# A helical minibinder on the surface of DinB

The surface this minibinder covered on DinB, a damage-inducible protein from Halomonadaceae, was mostly helical. A long helix bearing both hydrophobic and polar side chains ran through it, flanked by the N-terminal helix and by loops with exposed aspartates. The 74-residue binder laid two helices against it.

Target sequence: MIADYLRTLIDYHEWATQRLLGACMEVSEGDYRRDLGLHCHGIHGTLNHLLQTEELWLSRYLGKPAPDSATETDVYRESISGRDTLAAALREQCRQWRQAVSTLDDTSATERLSLEGGIGILELSRVELLFQVISYAIQLRGQLIYALTSLGNPDPGIDFLTYSSSP

Starting binder: MREPTLEERRAEAELYQYKYEVKALAQMLLLFAEYADPDSESDREILERLFKRLLAAMERFHDALMKVLEARRR

Here is the predicted structure of the unmutated complex.
Amino acid sequence: MIADYLRTLIDYHEWATQRLLGACMEVSEGDYRRDLGLHCHGIHGTLNHLLQTEELWLSRYLGKPAPDSATETDVYRESISGRDTLAAALREQCRQWRQAVSTLDDTSATERLSLEGGIGILELSRVELLFQVISYAIQLRGQLIYALTSLGNPDPGIDFLTYSSSP
Amino acid sequence: MREPTLEERRAEAELYQYKYEVKALAQMLLLFAEYADPDSESDREILERLFKRLLAAMERFHDALMKVLEARRR
Repeated sequence: MIADYLRTLIDYHEWATQRLLGACMEVSEGDYRRDLGLHCHGIHGTLNHLLQTEELWLSRYLGKPAPDSATETDVYRESISGRDTLAAALREQCRQWRQAVSTLDDTSATERLSLEGGIGILELSRVELLFQVISYAIQLRGQLIYALTSLGNPDPGIDFLTYSSSP
Repeated sequence: MREPTLEERRAEAELYQYKYEVKALAQMLLLFAEYADPDSESDREILERLFKRLLAAMERFHDALMKVLEARRR
């Protein structure tokens, strides 16, 4: 039951990310690369940051070593310079999340994981991990909508209600 | 008209960030109510965690709004 709820949230996460990414990829090259003064500079930097945080949390979810590019910070780090390559990586990341939660059940959702953190071991369930992942991605997508609208582009409409009420 | 300062842009981006978080958490809570078993202690604990996240996001949204208003006064 909780596993079905979490899978629905990950379906939403994929839908929202792909919809926003589509809007970001329609932006002119100049505006896509523009430094808007945000923590990750602009659209390209914020999308790179999203990928890096998603890679970190997926490796933690799976109990695997994090890739070198993974980070929890919003300081600008460009791990992928090409916008089409970055878009493909983000779409693959969404596919991997869907695959990771496809086998989730209520026992594995509530199982406690031990993660290496700053000065110690962080313990949390997959429920808590997924809530953190989804919440932070929503925060970054909000910054991307700000960037899009500041550059004169339309808000793509990525609310959960829009997801749940659309075909 | 003056262009937004760096401080104003960051504050406005935070306002969007937390606005969307508040909206999404409220909708996630509404969805969870359809899945929740009222007799399950673990489901009640999950509901409490989501509600705590929503309250925290509302506090951050308020703080971000105040930062925008302060930045615009300069």

All structures and binding outcomes here were computed, not measured. Each candidate was made from the best design so far, called the parent.

## Around the target's long helix

The first candidate carried Y18K, at a tyrosine in the binder's first helix that only grazed target Q139. The predicted consequence was weaker binding. Lysine touched Q139 just as lightly, while binder Y20 lost its hydrogen bond to target D155 and binder R49 its packing against target E128, so the cost may have been indirect.

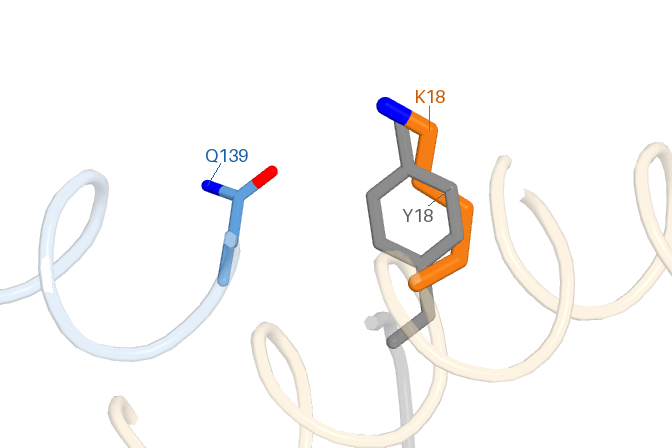
Y18K beside target Q139, with the old side chain gray, the new one orange and target residues blue. In every panel, a dashed line is a polar contact in that particular model; the discussion ignores those that don't recur across predictions.

D43Y replaced a second-helix aspartate that had no lasting contact with the target. Here, modelled binding got better, and this candidate became the parent. The tyrosine made no lasting contact either. Binder R53 gained a hydrogen bond to target Q132 and binder F32 left target I2, but the contacts offered no clear explanation.

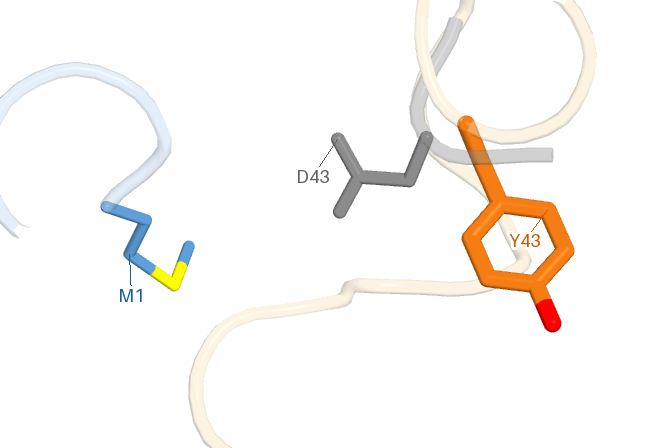
D43Y, shown with target M1.

Y20E, F32Y and R53V came together. Y20 had rested on target G142 and I145 and hydrogen-bonded to D155; F32 had lain against target Y5; R53 had touched target F131 and bonded to Q132. This candidate was predicted to grip the target far less well. Although Y32 added target I2, E20 barely reached the surface, and V53 kept only target F131. Trading a packed ring for a carboxylate near target D155 and D159 was a plausible cause, though no mutation was isolated.

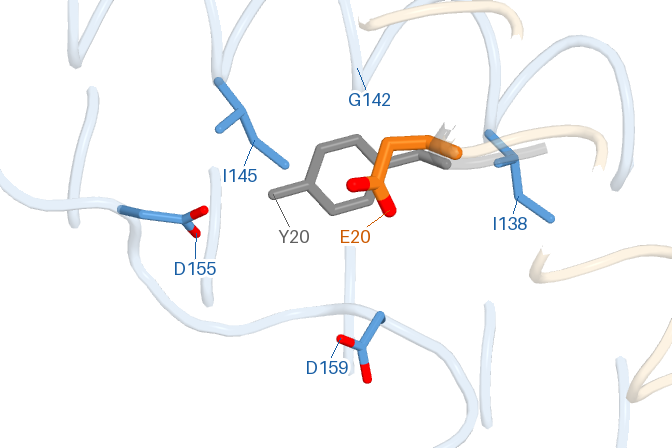
Y20E among target I138, G142, I145, D155 and D159.

A24K lengthened a first-helix alanine that sat against target I138. Introducing it sharply lowered predicted affinity. The binder could no longer be placed on the target with confidence, suggesting that this spot had no room for a long, charged side chain.

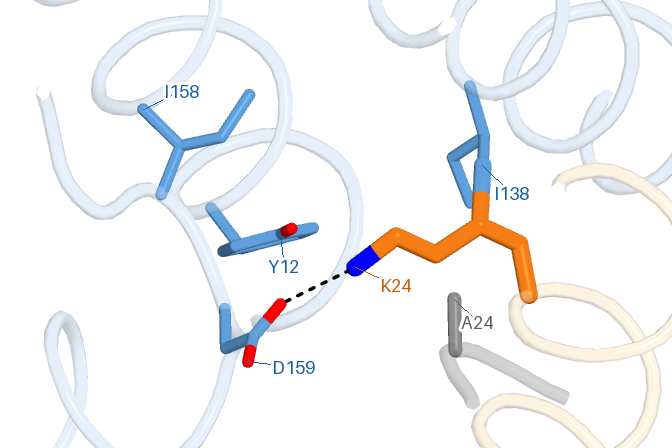
A24K with target Y12, I138, I158 and D159.

## Along the binder's first helix

L6K and R9H altered the start of the helix. L6 had brushed target L36 and G37, while R9 had lain against target L36 and Y146, close to the like-charged R34. With the pair, predicted binding improved, and both were carried forward. K6 packed along target D35, L36 and G37, forming a salt bridge with D35. H9 kept the arginine's packing and hydrogen-bonded to target Y146, as binder E12 lost its own bond there. Together they probably matched the loop's charges better.

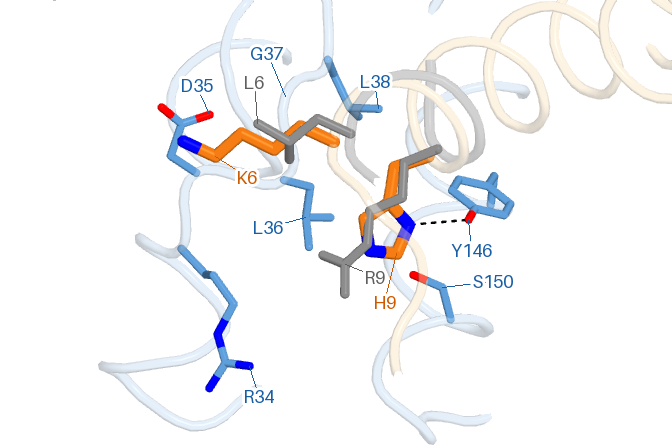
L6K and R9H with the target's R34–L38 loop, Y146 and S150.

Q27G removed a side chain that leaned on target F160. By the model's account, it likely left binding unchanged, and the parent stayed. Glycine hardly touched F160, but binder Y20 regained its bond to target D155 and binder R53 paired with target E128, perhaps compensating.

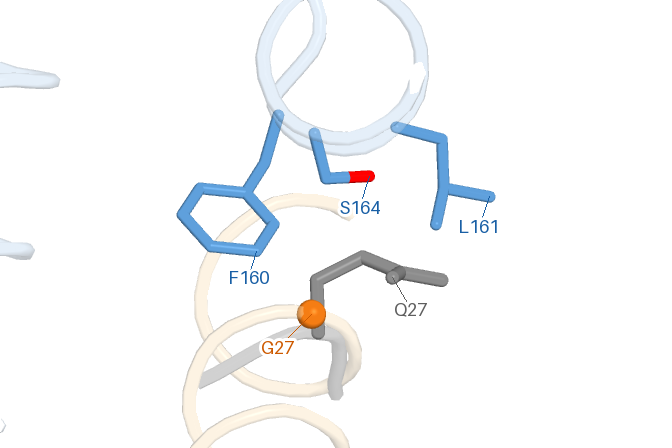
Q27G with target F160, L161 and S164.

The next candidate combined Y18F, at the light contact with target Q139, and Q27G, again beside target F160. The computed result was that binding held, and neither was kept. F18 and G27 only skimmed those partners. Since Q27G alone had been neutral, the Y18 hydroxyl seemed dispensable too.

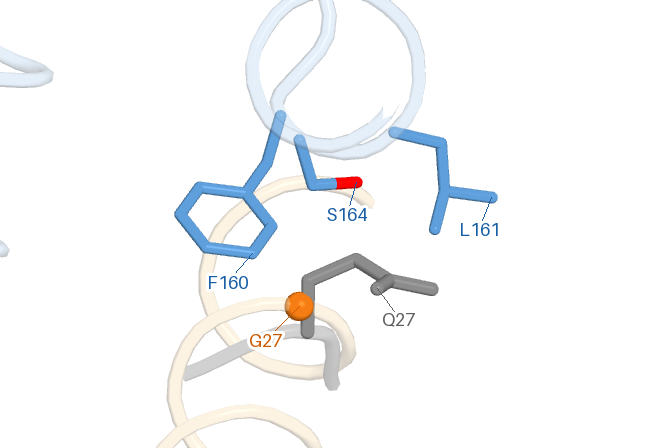
Q27G in the double mutant, with target F160, L161 and S164.

## The target's glutamines and F131

Q17A, R49V and A71V spanned both helices. Q17 had hydrogen-bonded to target Q139 and Q143; R49 had formed a salt bridge with target E128 while lying near the positive R112; A71 had no steady partner. For this trio, predicted binding got better, giving a new parent. A17 rested on target Q139, V49 met target F131, and V71 stayed off the interface. Binder E45 also engaged target S125 and V127. Shorter side chains may have let the helices settle better despite the lost polar bonds, but the credit could not be divided.

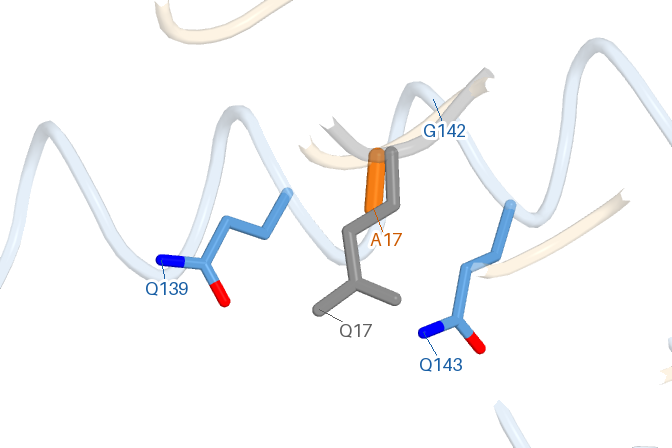
Q17A facing target Q139, G142 and Q143.

R53K exchanged the arginine that lay against target F131 and Q132 and hydrogen-bonded to the latter. The binder was expected to grip about as well as before, so arginine stayed. Lysine preserved the F131 contact and the hydrogen bond, apparently doing much the same job.

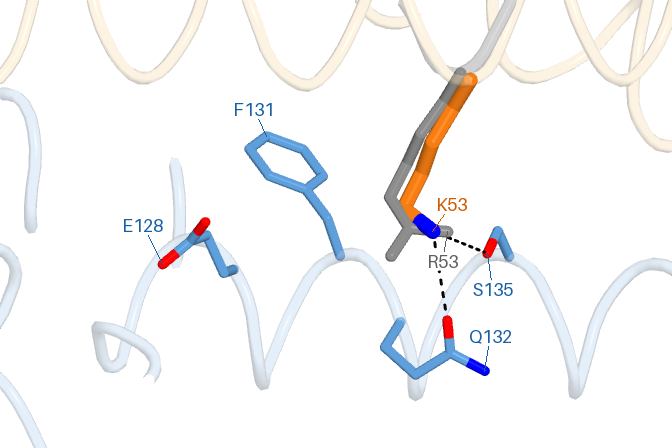
R53K with target E128, F131, Q132 and S135.

L31A and R53A trimmed a leucine touching target Y5 and F160, and that same arginine on target F131 and Q132. Introducing both greatly reduced modelled affinity. A31 retained only target F160, and A53 had no stable contact. Either truncation, or both, could have been responsible, since each helix lost packing.

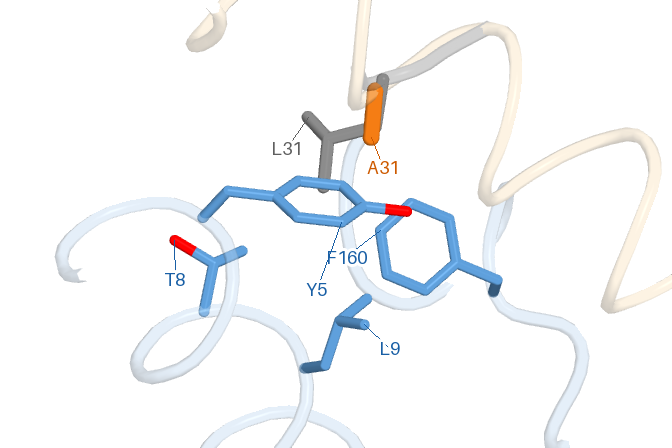
L31A with target Y5, T8, L9 and F160.

A17G, Y18F and E45L changed two residues resting on target Q139, plus the glutamate that bonded to target S125 and touched V127. With these, predicted binding held steady, and the parent was retained. G17 made only glancing contacts, F18 stayed on target Q139, and L45 lay against target V127 and E128. Relief of the repulsion between binder E45 and target E128 may have offset the lost hydrogen bond.

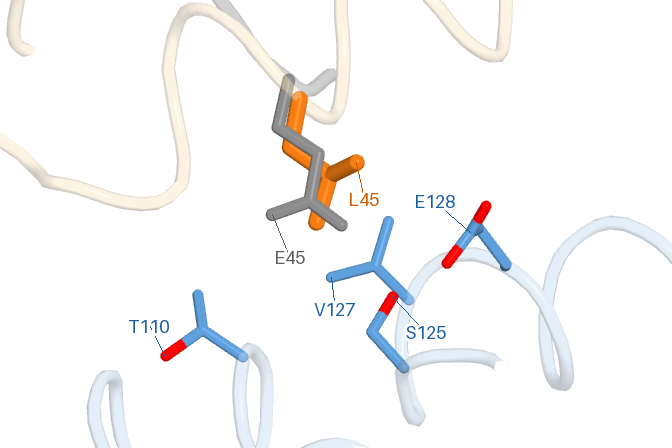
E45L with target T110, S125, V127 and E128.

A13I, A17E and R53K followed. A13 had nestled among target L38, Q143 and Y146, A17 against target Q139, and R53 against target F131 and Q132. According to the model, the combination likely weakened binding severely. I13 lost target Q143, E17 picked it up, and K53 added target S135. Binder E3 and K6 also lost contacts with the target's R34–L36 stretch. As R53K alone had been neutral, the likelier cause was bulk at position 13, bulk or charge at 17, or both.

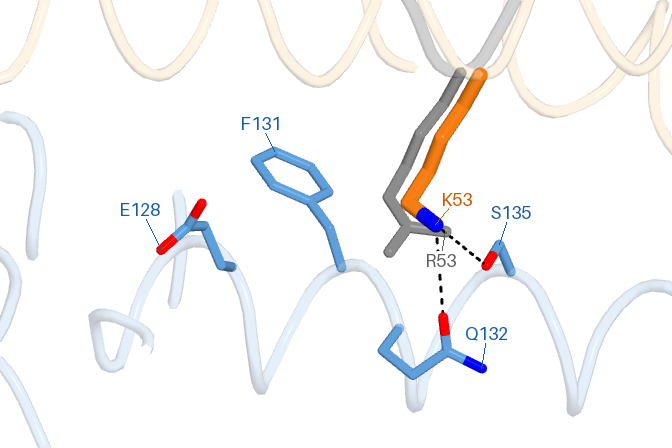
R53K in the triple mutant, with target E128, F131, Q132 and S135.

## The rim and the hydrophobic patches

E3D and Y35L lay at opposite ends of the interface. E3 had formed a salt bridge with target R34, and Y35 had covered target D4 and Y5 while hydrogen-bonding to T8. Their predicted effect on binding was negligible, and neither was adopted. D3 lost the bridge and L35 barely met the target, suggesting that these peripheral contacts contributed little.

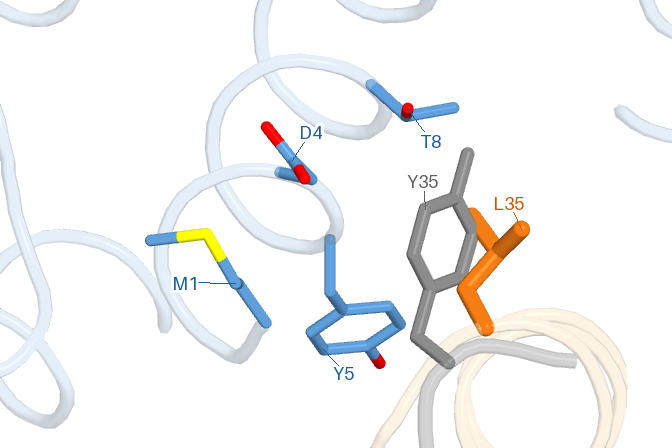
Y35L with target M1, D4, Y5 and T8.

A17V and Y20W enlarged the alanine on target Q139 and the tyrosine on target G142, I145 and D155. In this case, computed binding got worse. V17 added target G142 and Q143. W20 spread onto target I138 and I158, exchanging the D155 hydrogen bond for one to the I138 backbone. However, binder A13 lost target L38 and Q143, and binder Y18 lost target Q139, as though the added bulk had propped up the neighbouring turns.

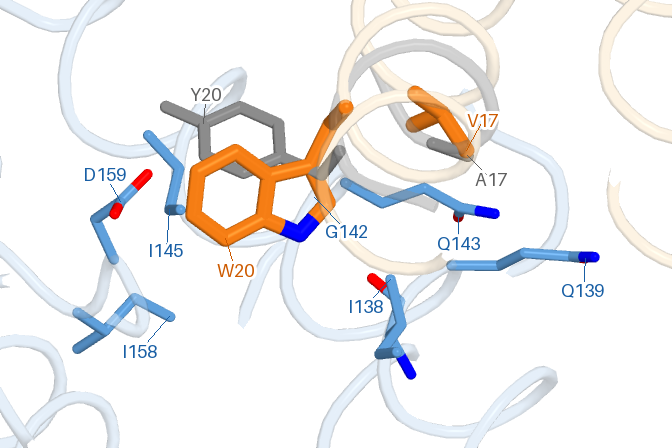
A17V and Y20W with target I138, Q139, G142, Q143, I145, I158 and D159.

K6W replaced the lysine that ran along target D35, L36 and G37. The binder's predicted grip was about the same, and lysine remained. Tryptophan covered the same residues without the D35 salt bridge, so its broad ring may have substituted for the charge pair.

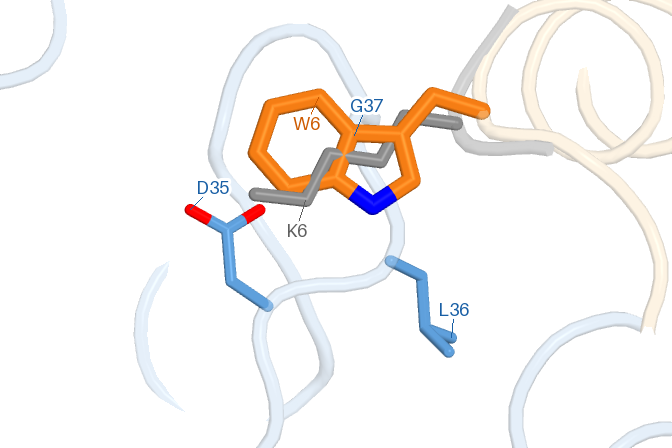
K6W against target D35, L36 and G37.

L29E and L50W changed one leucine that grazed target Y5 and another that sat on target F131. The model indicated no likely change in binding, and the parent stood. E29 had no lasting contact, while W50 stayed on target F131, which apparently had room beside it for a larger ring.

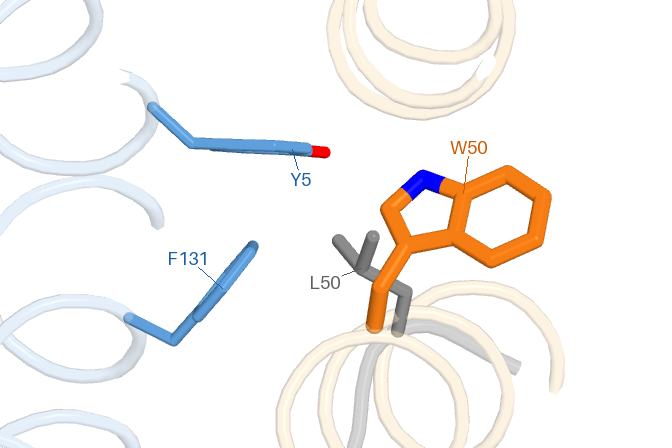
L50W with target Y5 and F131.

## The interface as a whole

The best design carried L6K, R9H, Q17A, D43Y, R49V and A71V, and was predicted to bind far better than the starting binder, with a confidently modelled interface.

Final binder: MREPTKEEHRAEAELYAYKYEVKALAQMLLLFAEYADPDSESYREILEVLFKRLLAAMERFHDALMKVLEVRRR

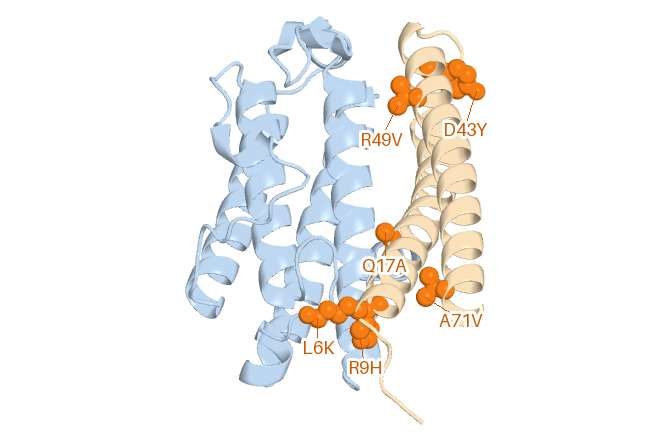
The final complex, with the target pale blue, the binder pale orange and the mutated side chains as orange spheres.

The predictions favored a first helix lying close against DinB, with alanines at binder positions 13, 17 and 24 and a tyrosine at 20 over target G142 and I145. At the target's R34–G37 loop, they favored histidine at binder position 9 together with lysine or tryptophan at 6. Farther along, the best design placed binder L31 against target Y5 and F160, and hydrophobic residues at 46, 49 and 50 around target F131. Binder position 53 appeared to need a long hydrogen-bond donor, arginine or lysine, to reach target Q132. Tyrosine at 43 helped for reasons that remained unclear.

Binder positions 3, 27, 29, 35 and 45 tolerated the substitutions tried. The predictions argued against lysine at 18 or 24 and, on the evidence of combined mutations only, against enlarging A13 or A17, replacing Y20 with glutamate or tryptophan, and cutting L31 or R53 down to small side chains.